Engineer: The site on ribosomal protein uL10 from Pelagibacter ubique is a greasy helical surface bordered by charges. How does a two-helix minibinder cover the hydrocarbon while satisfying the polar rim?

The target is: MNKEQKKNYISEMETQFQNNEAVMVTHYQGLTMSQLDELRAQMREHGIKFTITKNRITKIALEKTKCKELSNLFTGATAVAFSNDAIISARILSKFAKTNESLKLLGGIMGNEVLDQAAVQNVANLPTLDEARANLVGILATPASKLVSILLARSEKMSSLSPENS

The starting binder is: DDDDEDERARRELRQFRREEREFRRLLRLADRRIDEAREEARENGASAREERAFRRLKRRLRVLRKQMKLYFRLKRRRIERRLSS

Analyst: Every structure and binding verdict here comes from computation, with no measurement behind it. Each step mutates the parent, the best binder so far.

Engineer: Take Leu26→Glu/Arg78→Gln. Leu26, in the first helix, lies against target Arg133, Leu136 and Leu140; Arg78, in the second, pairs with target Asp85. Is predicted binding weaker?

Analyst: Stronger, in fact, and this becomes the parent. Glu26 forms a salt bridge with target Arg133, while Gln78 holds target Asp85 by a hydrogen bond. Matching the arginine's charge plausibly helps, though either mutation could be responsible.

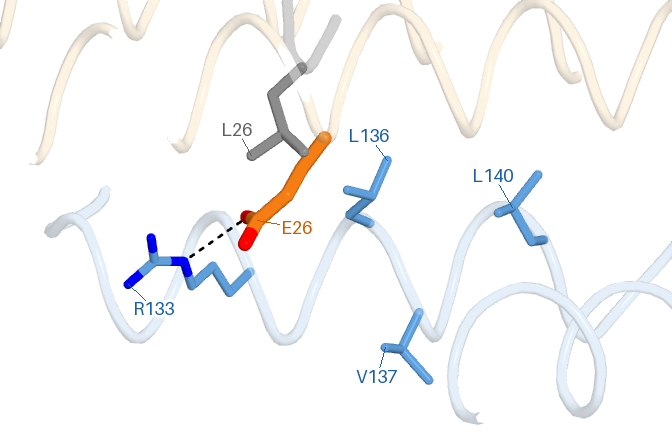
Leu26→Glu is shown near target Arg133, Leu136 and Leu140, with the old side chain gray, the new orange and the target blue. Throughout, dashed lines are the polar contacts of just the one model drawn; some don't hold up in repeat predictions, and the text doesn't count them.

Engineer: Arg60 has no steady partner, Met68 touches target Pro127, Leu129 and Ala132, and Gln78 holds target Asp85. Arg60→Gln/Met68→Phe/Gln78→Ala would impair recognition. True?

Analyst: True, predicted recognition suffers badly. Gln60 reaches target Ile139, but Phe68 loses target Pro127 and Ala78 cannot hydrogen-bond through its side chain. A rigid ring may fit worse than flexible methionine, but the blame cannot be separated.

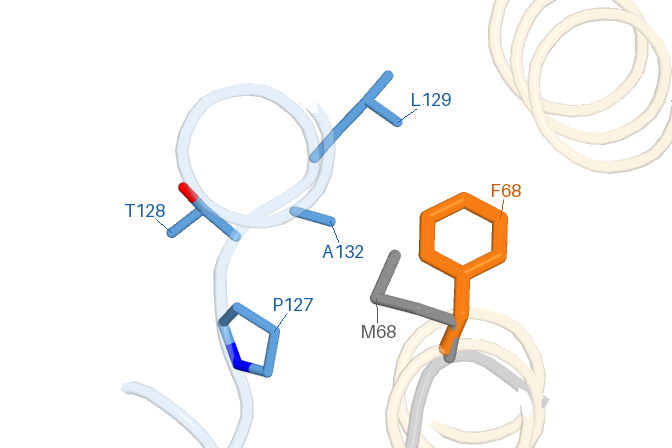
Met68→Phe is shown with target Pro127, Leu129 and Ala132.

Engineer: Ala30 rests on target Leu140, and Leu61 grazes target Leu136. Is Ala30→Trp/Leu61→Tyr a gain or a loss?

Analyst: A predicted loss. Trp30 meets target Leu140 and Val148, and Tyr61 meets target Leu136 and Ile139, but the binder shifts and Glu26 loses its salt bridge. The added bulk probably displaces the helices.

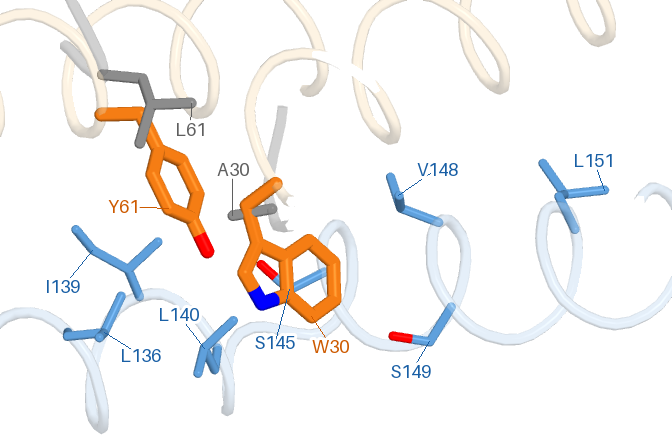
Ala30→Trp/Leu61→Tyr is shown with target Leu136, Ile139, Leu140 and Val148.

Engineer: Assume Leu29→Ala/Leu61→Tyr/Arg73→Tyr. Leu29 has no steady contact, Leu61 brushes target Leu136, and Arg73 pairs with target Glu113. Does binding drop?

Analyst: No, it is predicted to stay level, so the parent stands. Ala29 and Tyr73 hold nothing, and Tyr61 only skims target Leu136 and Ile139. The Glu113 bridge looks dispensable, and tolerance of Tyr61 points to Trp30 as the earlier problem.

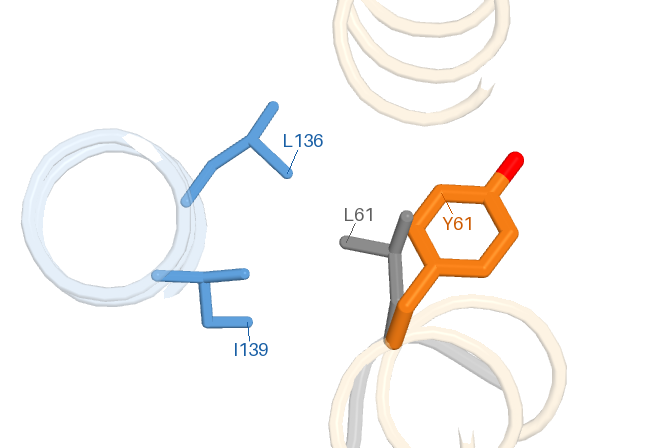
Leu61→Tyr is shown near target Leu136 and Ile139, with the old binder laid onto the new pose.

Engineer: Arg33 only just reaches target Leu147. Does Arg33→Ala make a weaker binder?

Analyst: Just an equivalent one, as modelled. Ala33 touches target Leu151 and binder Glu36 pairs with target Arg154, while binder Arg81 nears the like-charged target Lys66. The arginine apparently contributes little.

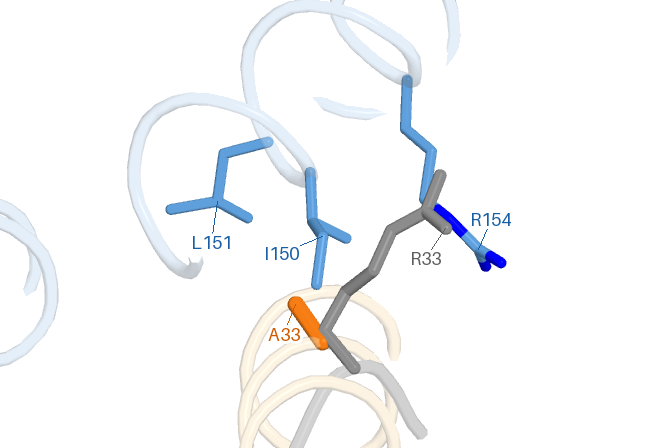
Arg33→Ala is shown with target Ile150, Leu151 and Arg154.

Engineer: Asp1 is free at the terminus, Ala37 touches target Leu147, and Leu74 sits on target Ile87 and Met110. Asp1→Ser/Ala37→Trp/Leu74→Ile would impair recognition. True?

Analyst: Not true; predicted recognition improves, and this is the new parent. The pose shifts, Trp37 lies on target Leu140, and Ile74 adds target Val123 to its partners. Ser1 stays free, so better hydrophobic packing by one or both of the others is the likely cause.

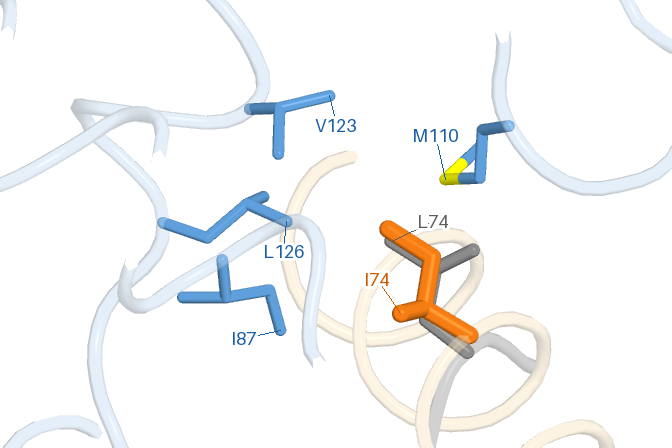
Leu74→Ile is shown with target Ile87, Met110 and Val123.

Engineer: Leu27 grazes target Leu136, Leu70 covers target Leu126, and Arg77 pairs with target Glu21. Gain or loss for Leu27→Val/Leu70→Glu/Arg77→Gly?

Analyst: A predicted wash. Val27 settles on target Leu136, and Glu70 keeps target Leu126 despite nearing the negative target Glu113. Gly77 gives up the salt bridge, but binder Gln78 moves against target Glu21, perhaps compensating.

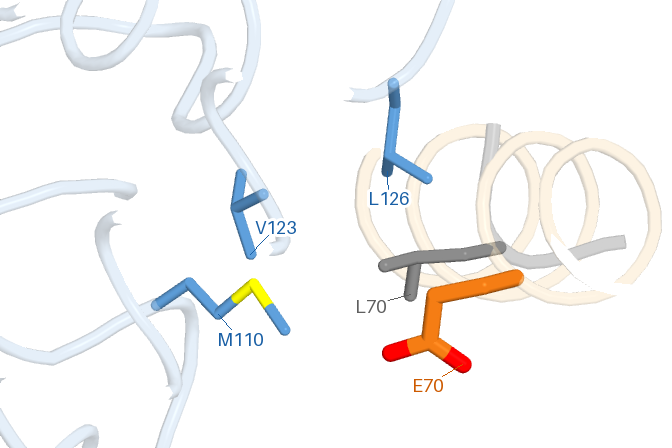
Leu70→Glu is shown with target Met110, Val123 and Leu126.

Engineer: Assume Glu40→Ala, where the glutamate has no steady partner. Does binding drop?

Analyst: No, it is expected to hold level. Ala40 touches target Leu147 while binder Leu64 loses target Asn135, seemingly an even trade.

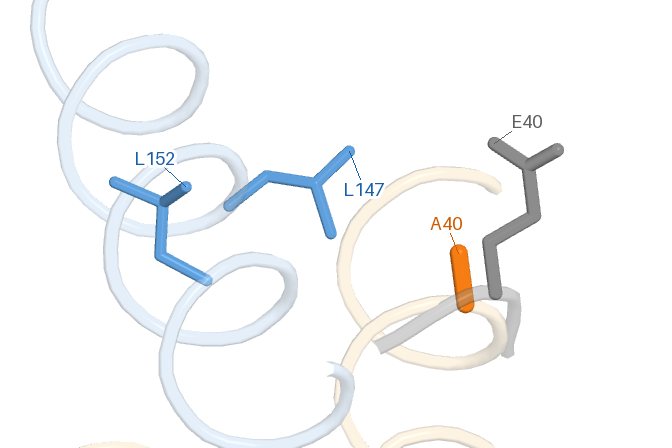
Glu40→Ala is shown with target Leu147 and Leu152.

Engineer: Phe23 spans target Leu129, Ala132 and Arg133, and Leu57 touches target Ile139. Does Phe23→Val/Leu57→His weaken binding?

Analyst: It is predicted to be equivalent. Val23 hardly reaches the target, and binder Met68 loses target Pro127 and Leu129. However, His57 adds target Thr142 and Pro143, and binder Trp37 gains target Pro143 and Leu147. Gains at one end may offset losses at the other.

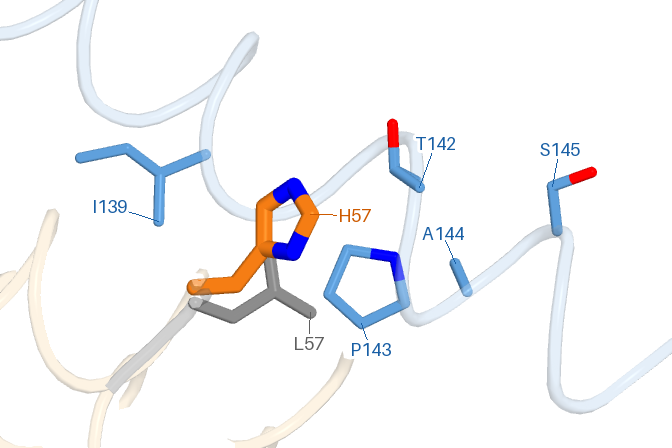
Leu57→His is shown with target Ile139, Thr142 and Pro143.

Engineer: With Phe23 on that same patch, Ala53 grazing target Ala144 and Arg73 paired with target Glu113, Phe23→Tyr/Ala53→Asp/Arg73→Glu would impair recognition. True?

Analyst: True, according to the prediction. Tyr23 keeps the ring's contacts and Asp53 forms a salt bridge with target Lys146, while Glu73 has no partner. Contacts alone explain this poorly. Possible costs include burying a hydroxyl, aspartate's poor helix propensity and placing an acid near target Glu113.

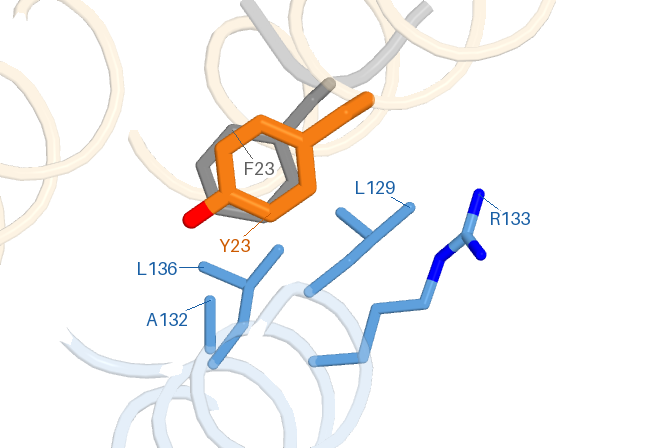
Phe23→Tyr is shown with target Leu129, Ala132 and Arg133.

Engineer: Gln67 lies on target Leu126 and Pro127, and Phe23 still covers target Leu129, Ala132 and Arg133. Is Phe23→Gln/Gln67→Phe a gain or a loss?

Analyst: A large predicted loss. The binder has no reliable placement, so new contacts cannot be read. A polar group on a greasy patch and a ring against the target's loop could each be responsible.

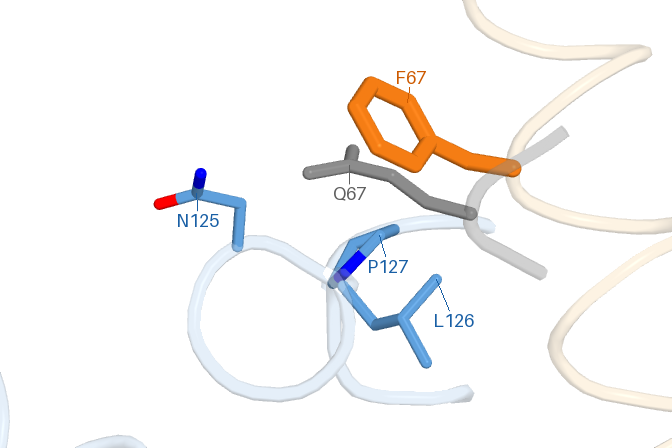
Gln67→Phe is shown with target Asn125, Leu126 and Pro127.

Engineer: Assume Phe54→Trp/Gln67→Ile. Phe54 has no steady contact, and Gln67 lies along that loop. Does binding drop?

Analyst: Yes, it is predicted to drop. Trp54 reaches target Leu147 and Val148, Ile67 keeps only target Pro127, and the binder shifts, taking Trp37 off target Leu140. Either the larger ring or the branched side chain may disturb the fit.

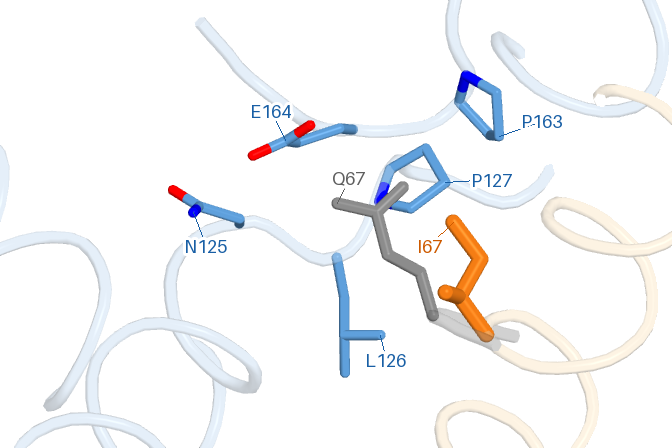
Gln67→Ile is shown with target Asn125, Leu126 and Pro127.

Engineer: Leu57, in the second helix, leans on target Ile139. Does Leu57→Ala make a weaker binder?

Analyst: A stronger one, as predicted, and it becomes the parent. Ala57 sits against target Pro143, binder Trp37 gains target Pro143 and Leu147, and binder Glu40 reaches target Leu147. A small side chain probably lets the helices seat more snugly. His57 brought similar Trp37 contacts without a net gain, but it came with Val23.

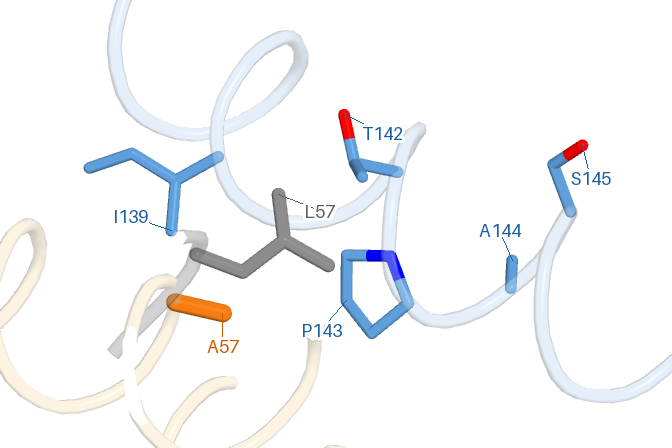
Leu57→Ala is shown with target Ile139, Thr142 and Pro143.

Engineer: Arg8 has no steady partner, and Ala53 now touches target Lys146. Arg8→Gln/Ala53→Glu would impair recognition. True?

Analyst: Not true; predicted recognition stays steady. Gln8 remains free, and Glu53 merely brushes target Thr142 and Lys146. No salt bridge forms, which may be why the opposite charge earns nothing.

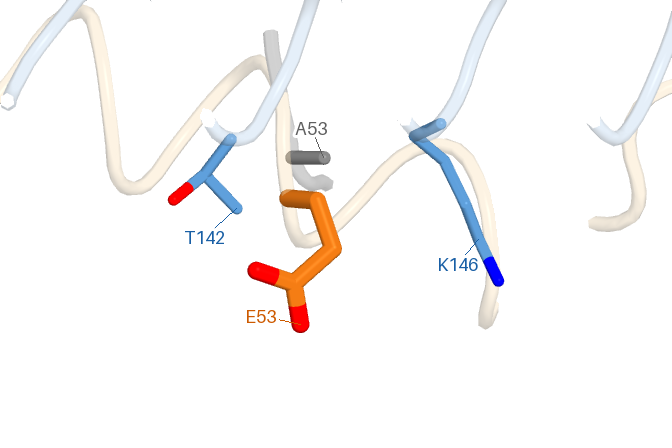
Ala53→Glu is shown with target Thr142 and Lys146.

Engineer: Glu40 touches target Leu147, Glu43 makes a backbone hydrogen bond with target Arg154, and Gln67 lies on target Leu126 and Pro127. Gain or loss for Glu40→Arg/Glu43→Gln/Gln67→His?

Analyst: A predicted loss. Arg40 and His67 keep their partners, but Gln43 scarcely reaches target Arg154, and binder Arg81 loses its hydrogen bond to target Asn19. Removing acids near that arginine may hurt. Each Gln67 replacement also fares poorly, though always alongside other mutations.

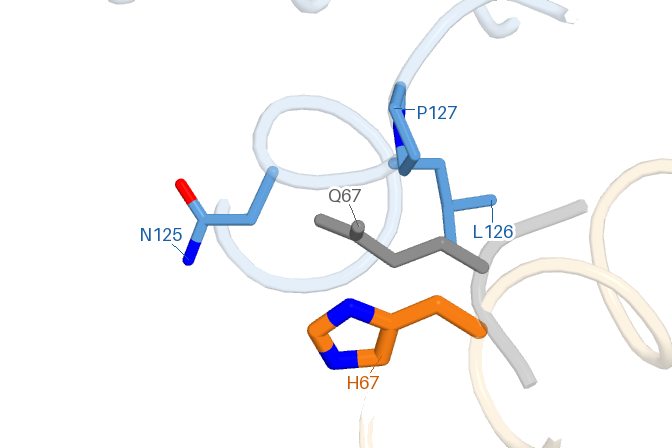
Gln67→His is shown with target Asn125, Leu126 and Pro127.

Engineer: Assume Ala53→Glu/Tyr71→His. Ala53 touches target Lys146, and Tyr71 rests on target Ile87 and Thr128. Does binding drop?

Analyst: No, it is predicted to stay level. Both keep their partners, and His71 adds a hydrogen bond to the backbone of target Pro127, while binder Glu43 loses its bond with target Arg154. The smaller ring seems an adequate substitute.

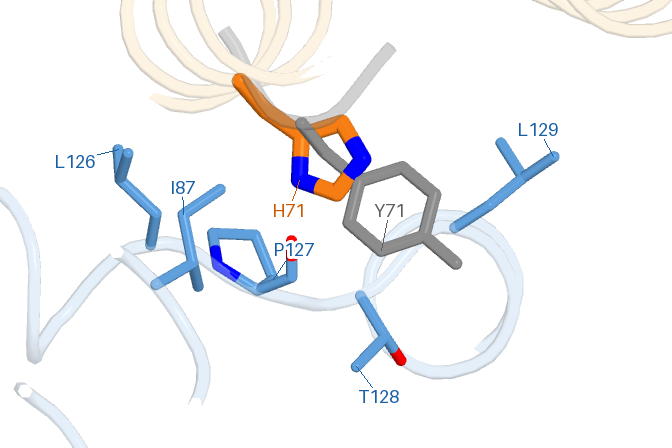
Tyr71→His is shown with target Ile87, Pro127 and Thr128.

Engineer: Neither Glu36 nor Arg52 holds the target steadily. Does Glu36→Arg/Arg52→Gln weaken binding?

Analyst: The prediction is equivalent. Neither replacement finds a partner, so these positions presumably face solvent.

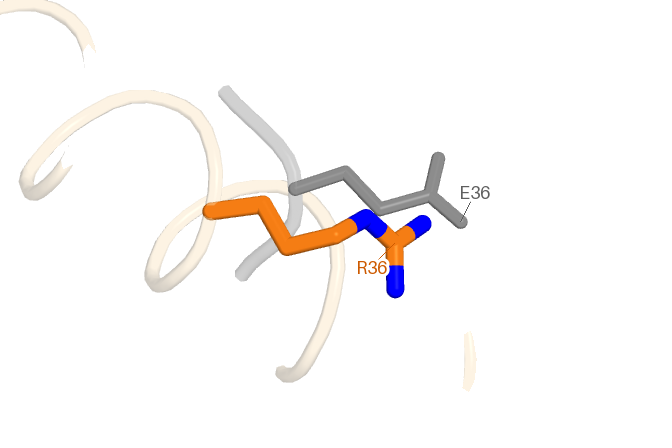
Glu36→Arg is shown with no target residue close enough to draw.

Engineer: Leu70 covers target Leu126, and Tyr71 rests on target Ile87 and Thr128. Leu70→Glu/Tyr71→His would impair recognition. True?

Analyst: Not true; modelled recognition holds steady. Both retain their packing, Glu70 again nears target Glu113, and His71 again bonds to the backbone of target Pro127. Binder Arg77 loses target Glu21 as Gln78 moves in, suggesting that this rim can swap partners.

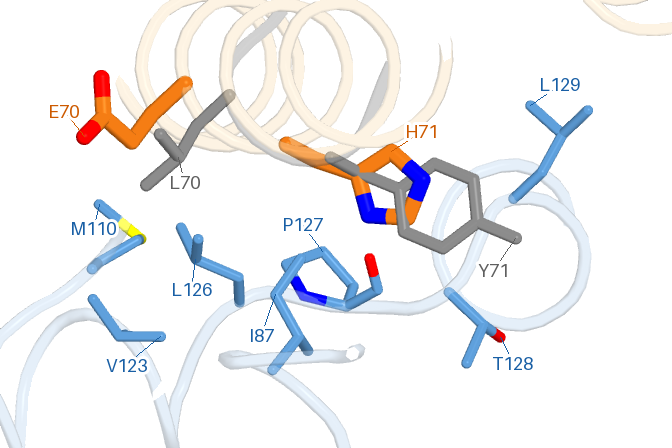
Leu70→Glu/Tyr71→His is shown with target Ile87, Leu126, Pro127 and Thr128.

Engineer: Which design comes out best?

Analyst: The one carrying Asp1→Ser/Leu26→Glu/Ala37→Trp/Leu57→Ala/Leu74→Ile/Arg78→Gln, with a confidently modelled interface and far better predicted binding than the start.

Its sequence is: SDDDEDERARRELRQFRREEREFRRELRLADRRIDEWREEARENGASAREERAFRRAKRRLRVLRKQMKLYFRIKRRQIERRLSS

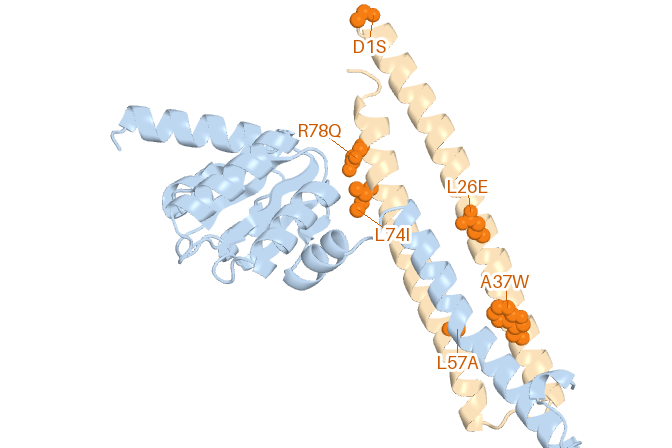
The final complex shows the target in pale blue, the binder in pale orange and the side chains that differ from the start as orange spheres.

Engineer: So what does this target want from a binder?

Analyst: The predictions favor a hydrophobic core with bulk in particular places. Binder Phe23, Leu64 and Met68 cover the target's surface from Pro127 to Ile139. Binder Trp37 and Phe54 surround target Pro143 and Leu147, and Ile74, with a ring at binder position 71, covers target Ile87. Binder position 57 does best small, the only gain traced to a single mutation, and position 30 probably needs to stay small too.

At the rim, the favored design sets Glu26 against target Arg133, Gln78 against target Asp85, and Arg81 near target Glu21. The predictions argue for keeping binder Gln67 and for caution with polar groups at binder position 23 or larger rings at 30, 54 and 68, although those warnings come from combined mutations. Extra contacts or salt bridges alone are not expected to help, particularly when they displace packing that already fits.